# Designing a minibinder against a Streptomycetaceae cupin

Target cupin: MHVKTATGDELIRKNGCDIRQLYPWDGVVTPPWNSTLCSIRPTESSTPHGHDTDETFIFVSGRGRARVADEERDVVPGDVIYIPHGTDHIVTNVSADEPLTFVSIYWLQPAQ

Starting minibinder: SERRRRAFKAVLRYVLREAAKVKGITLTAEELEDAVDEVYDAFAEAMEGVEGISDEEYYNRAEAFAVERLSQYFGPDDVARALDLYGPV

The two are predicted to dock like this:
Amino acid sequence: MHVKTATGDELIRKNGCDIRQLYPWDGVVTPPWNSTLCSIRPTESSTPHGHDTDETFIFVSGRGRARVADEERDVVPGDVIYIPHGTDHIVTNVSADEPLTFVSIYWLQPAQ
Amino acid sequence: SERRRRAFKAVLRYVLREAAKVKGITLTAEELEDAVDEVYDAFAEAMEGVEGISDEEYYNRAEAFAVERLSQYFGPDDVARALDLYGPV
């Protein structure tokens, strides 16, 4: 059994988020997609930007608001959003006292 | 700190592996760790005497150092792309 513990090891600060890379998992497995565990501190927002990757966010705890292109809605634990490649997005933590935590899974499109 | 050191080494390991892959090079685990340690040690030396900076400033400087240092060996766009793919959010 391989386990990544929640001790904050390898946590970086980037794009307005506290980020822990989940996959690739060095020395264990490299799937054809990448994944991070992301947290946004109370009242903060991710920096708005788009990437070449397709992304999906799976919300785990806290509460927030997501904008993808010109669409915007509240997000709560259990919600899943899909962000097509090249699409500007921003996620905001609307809580004053709890982190907004989500799993990001992202991948590059297959070569055509 | 030890947390910052481990986190940046994880970033460096990812970036080196991806940049080497673009050049068609496969690093052994030993070669990869030696390269990670060499780049980190150079960064730690450059940061000697720097205290009281935020995590955000630390990782901004760390990523800038990685681009500058690794662009001597790999394409700068390939290094920048690998960094961007490490937690793109």

Every structure here is a model, and every verdict on binding comes from computed interface scores rather than experiment.

## Helix 1 and the C-terminal tail

The first candidate applies Y14→T and R17→K to the starting binder, which is the reference until a candidate surpasses it. Predicted binding is greatly reduced. In helix 1, Y14 rests against target P24 and hydrogen-bonds to target N34, while R17 forms a salt bridge with target D26. The shorter replacements may not reach these partners, but the variant cannot be placed reliably on the target.

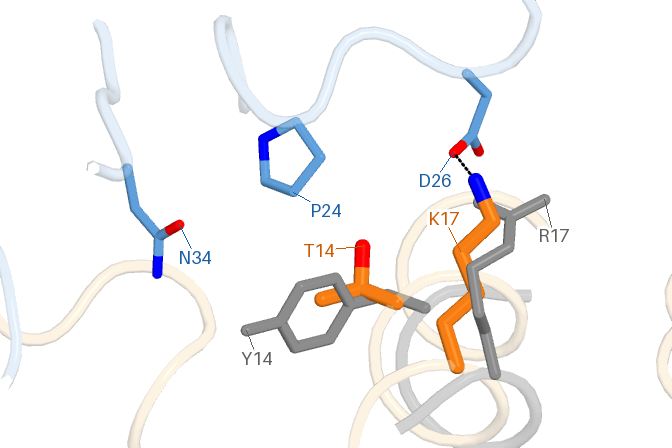
Y14→T and R17→K near target P24, D26 and N34, with old side chains gray, new ones orange and target residues blue. Each close-up shows one of several predicted models, with close polar atoms joined by dashes; the text counts only contacts that most of the models share.

Combining R81→K in helix 4 with V89→K at the tail's tip is predicted to destabilize the complex. R81 originally pairs with target D52, and V89 nestles against target C17, I19 and F102. Burying a charge among those nonpolar residues is a plausible cost, although the new binding geometry is too uncertain to confirm it.

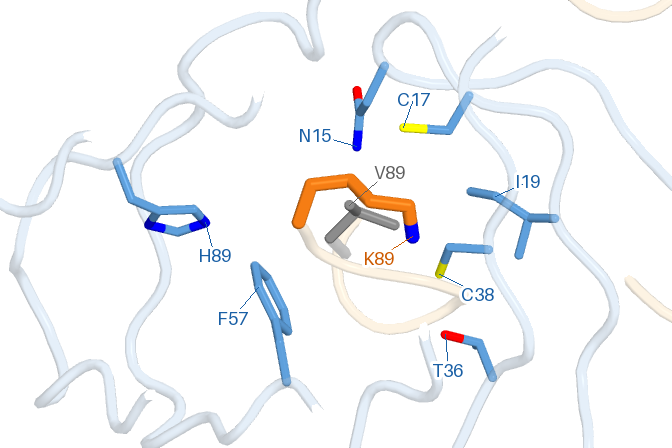
V89→K among target residues including C17, I19, C38 and H89.

Two helix 1 mutations, A7→Y and R13→Y, have a strongly negative predicted effect. In the reference, A7 lies against target E10, and binder R13 forms a salt bridge with target D26. Tyrosine could crowd the first site and cannot supply the charge at the second. No dependable model of the complex emerges to separate these possibilities.

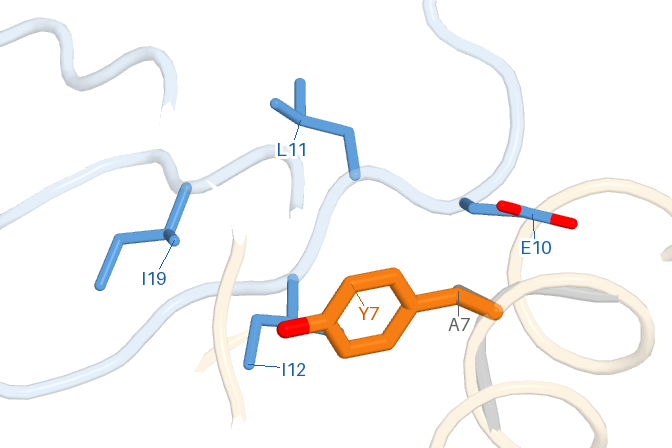
A7→Y, laid onto the reference pose, beside target E10, L11, I12 and I19.

The tail mutation P88→Q is predicted to stabilize the complex, and this candidate becomes the reference. Glutamine keeps proline's packing against target H51 and Y106 and adds a hydrogen bond to target T53. Its backbone now bonds to target T36 instead of N15 and H51. A polar amide and a freer backbone probably suit this partly polar pocket, although contacts also shift elsewhere: binder V89 gains a backbone bond to target H51 as binder D84 loses its bond to that residue.

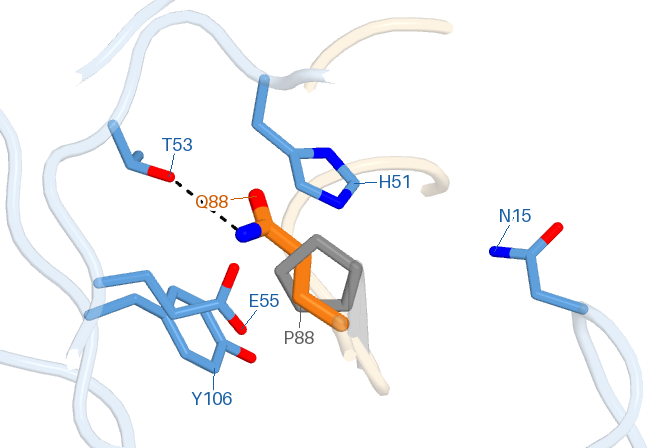
P88→Q with target N15, H51, T53, E55 and Y106.

## Around target I12

With V11→M in helix 1, predicted binding is essentially unchanged. Valine only grazes target I12, whereas the longer methionine packs against it. Elsewhere, binder Y59 gains a hydrogen bond to the backbone of target L11, and binder L85 loses a backbone bond to target N34. These changes may offset one another, and V11 stays.

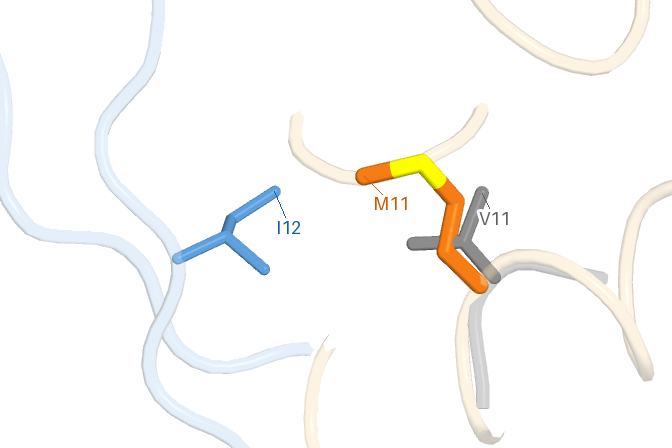
V11→M beside target I12.

The candidate carrying V11→N and Y59→D is far inferior by the score. Y59, in helix 3, lays its ring against target I12 and K14. Aspartate only brushes target I12 and R13, binder N11 finds no lasting partner, and the salt bridge from binder E63 to target K14 disappears. Losing nonpolar cover around I12 is a likely cause, though the two mutations cannot be separated.

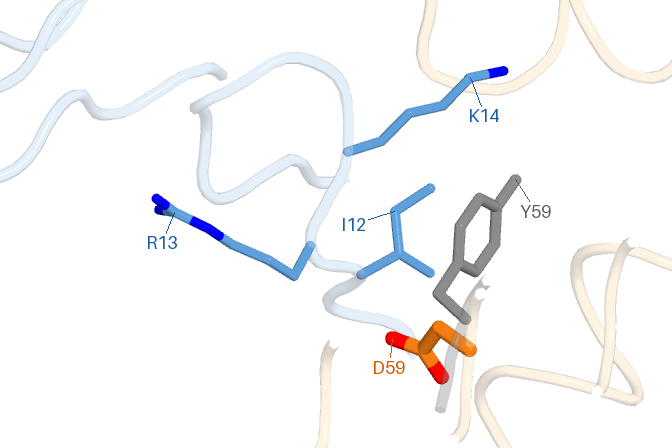
Y59→D facing target I12, R13 and K14.

Pairing binder R13→Y with G87→Y in the tail is predicted to be very harmful. Y13 loses the salt bridge to target D26, and helix 1 also gives up contacts with target D9 and E10. Y87 packs against target I12, K14 and Q21 but lacks glycine's backbone bond to Q21. The added packing apparently cannot repay what the pair disrupts.

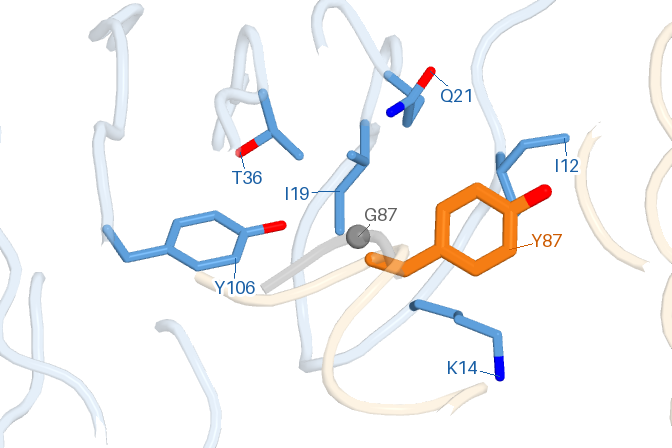
G87→Y amid target residues including I12, K14, I19 and Q21.

## Helix 1 along the target's loops

A10→H is predicted to be harmless but brings no clear gain, so it is not kept. Alanine touches target E10, while histidine reaches both D9 and E10 and hydrogen-bonds to target D26. These extra contacts do not explain the flat result, although polar groups often gain little by exchanging water for a protein partner.

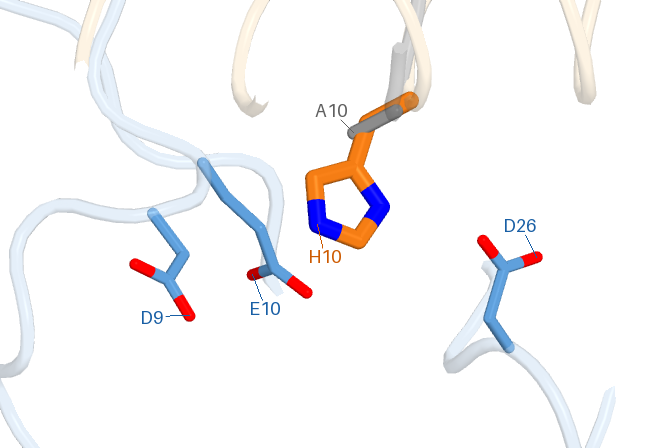
A10→H with target D9, E10 and D26.

Y14→M, made alone, sharply reduces predicted binding. Methionine still lies against target P24 but cannot replace the hydrogen bond from tyrosine's hydroxyl to target N34. Binder L85 also loses its backbone bond to N34, and binder D55 and E56 no longer pack against target R13. The rigid ring and its hydroxyl therefore seem to help seat the whole binder.

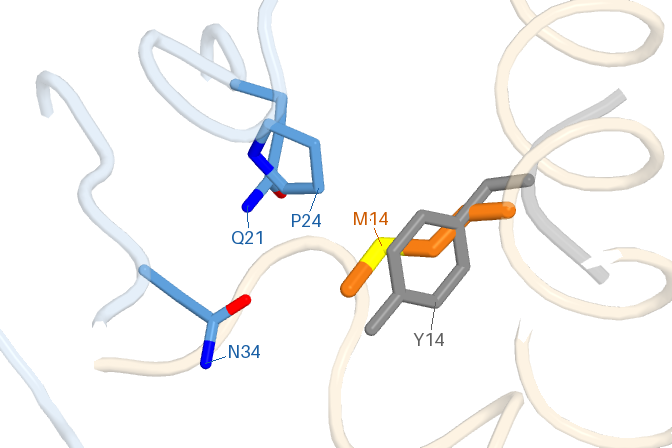
Y14→M near target Q21, P24 and N34.

The predicted effect of A10→N in helix 1 together with A62→F in helix 3 is positive, and both join Q88 in the reference. N10 trades alanine's packing against target E10 for glancing contact with target E10 and D26. Position 62 has no consistent target contact before or after, but binder E56 gains a hydrogen bond to the backbone of target N15. Phenylalanine might adjust the binder's internal packing, yet the direct contacts explain little and neither mutation can be credited alone.

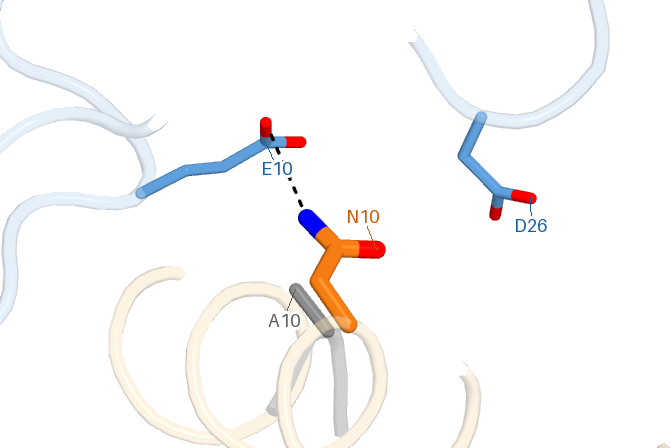
A10→N beside target E10 and D26.

## Helix 3 and the tail along the target's strands

Y59→Q is predicted to be harmful. Glutamine leans on target R13 instead of covering I12 and K14, and binder E56 loses its bond to target N15. As with aspartate earlier, a smaller polar side chain appears to be a poor substitute for a broad ring over isoleucine and the hydrocarbon stem of lysine.

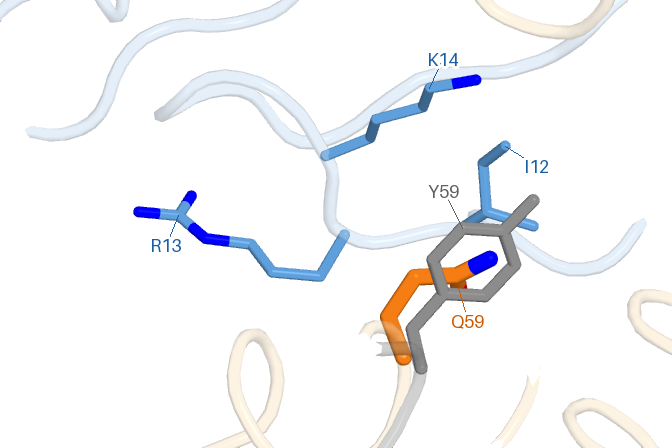
Y59→Q against target I12, R13 and K14.

Changing the tail through Q88→F and V89→N reduces predicted binding. F88 keeps the backbone bonds and the packing against target H51 and Y106, but meets target T53 without a hydrogen bond. N89 bonds to target N15 and touches F102 while giving up valine's packing against target C17, I19 and C38. The pocket may prefer the original order, polar and then nonpolar, though either mutation could account for the loss.

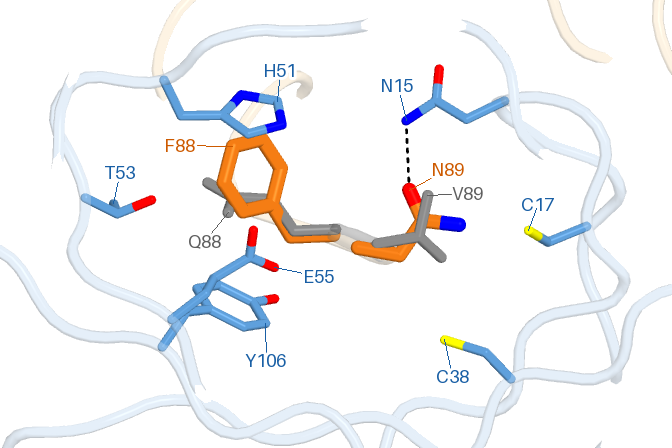
Q88→F and V89→N with target residues including N15, C17, H51, T53 and Y106.

The charge reversal E56→R in helix 3 is inferior by the score. Glutamate lies against target R13 and K14 and accepts a hydrogen bond from the backbone of target N15. Arginine merely skims target R13, probably because like charges repel. The disturbance extends to helix 1, where R6 loses its salt bridge to target D9 and Y14 its bond to target N34.

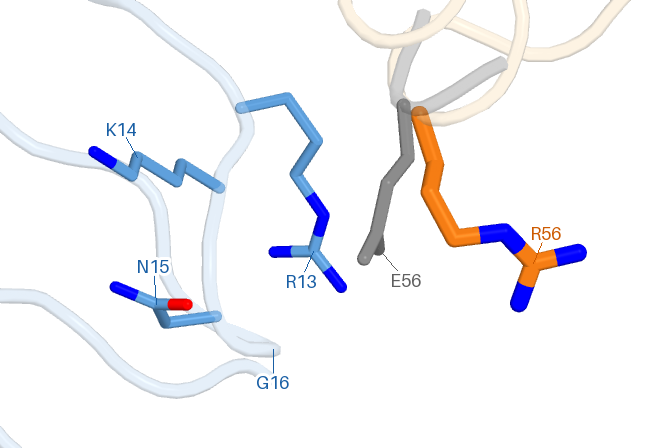
E56→R near target R13, K14, N15 and G16.

Together, E56→K and Y86→K are predicted to destabilize the complex severely. In the reference, tail residue Y86 packs against target I12 and Q21, and its backbone bonds to target K14. The pair removes that ring and puts two positive charges near an already basic strand. This explanation is tentative, because the modelling settles on no trustworthy arrangement.

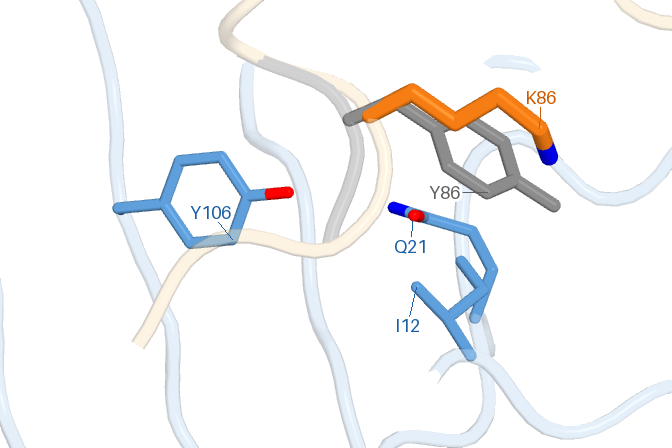
Y86→K with target I12, Q21 and Y106.

For G87→K, the predicted effect is strongly negative. Lysine packs against target K14 and I19, but glycine's backbone bond to target Q21 is gone, as are the backbone bonds from binder L83 and Y86 to target K14. Taken with the earlier tyrosine variant, this suggests that the tail needs glycine's small size or flexibility to align its backbone.

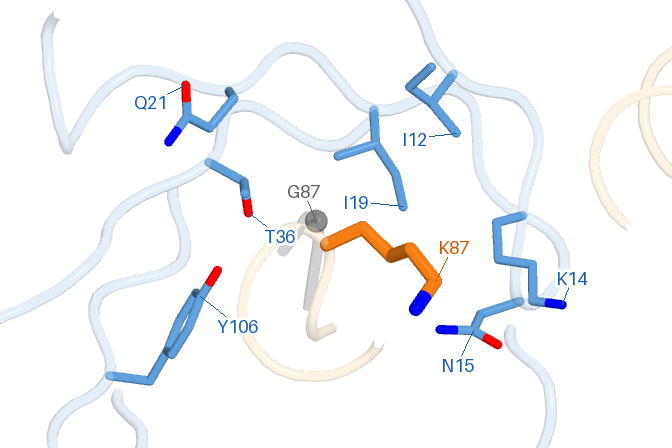
G87→K among target residues including K14, I19, Q21 and Y106.

## Salt bridges and the tail's tip

Predicted binding is about the same after R17→Q and R81→K, and the reference stands. The arginines form salt bridges with target D26 and D52, respectively, and neither replacement holds a steady contact. Both bridges thus appear dispensable, perhaps because water competes for them and binder R13 remains to pair with D26. This also points toward Y14→T and V89→K as the likelier causes of the losses in the first two candidates.

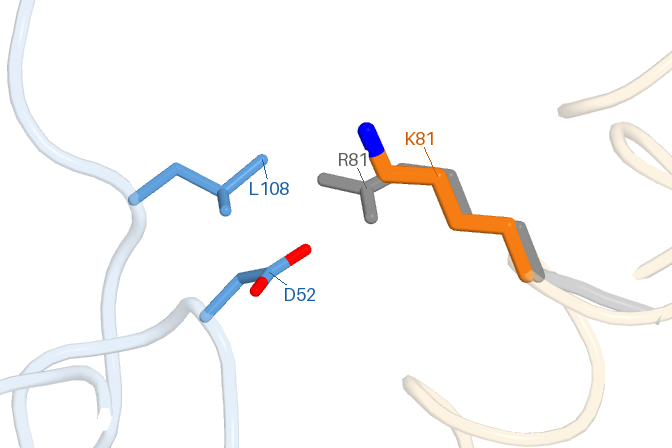
R81→K beside target D52 and L108.

V89→I is roughly level with the reference by the score and is not adopted. Isoleucine preserves the packing against target C17, I19 and C38 and adds target F102, while a backbone bond to target H49 is lost. The pocket seems to tolerate a slightly larger branched side chain without rewarding it.

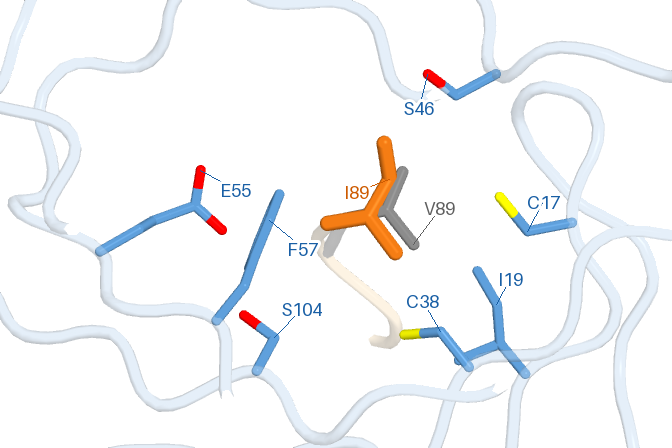
V89→I among target residues including C17, I19, C38 and F57.

## The whole interface

The best design carries A10→N, A62→F and P88→Q. Its predicted binding is greatly improved over the start, and its interface is modelled with confidence.

Final minibinder: SERRRRAFKNVLRYVLREAAKVKGITLTAEELEDAVDEVYDAFAEAMEGVEGISDEEYYNRFEAFAVERLSQYFGPDDVARALDLYGQV

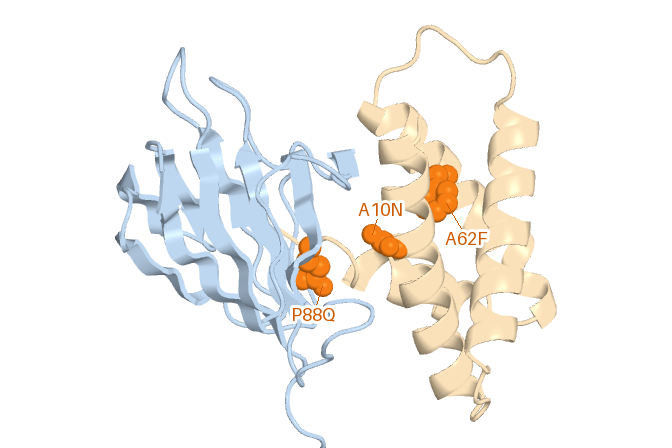
The final complex, with the target pale blue, the binder pale orange and side chains that differ from the start as orange spheres.

The predictions favor a binder whose tail enters the cupin's pocket and hydrogen-bonds through its backbone. The preferred tail has glycine at 87, a glutamine at 88 that reaches target T53, and valine or isoleucine at 89 against target C17, I19 and C38. The ring of Y86 probably contributes too, although it is changed only as part of a pair.

On the helices, the predictions favor tyrosine at 14 for target P24 and N34, tyrosine at 59 over target I12 and K14, and glutamate at 56 beside target R13 and K14. N10 and F62 are supported only together. Binder R13 is worth keeping opposite target D26, on evidence from paired mutations, whereas R17 and R81 appear replaceable.

The changes to avoid are positive charge at 56, bulk at 87, polar or charged side chains at 89, and loss of the interface tyrosines. Extra contacts alone, such as those made by binder H10 or M11, do not ensure better predicted binding.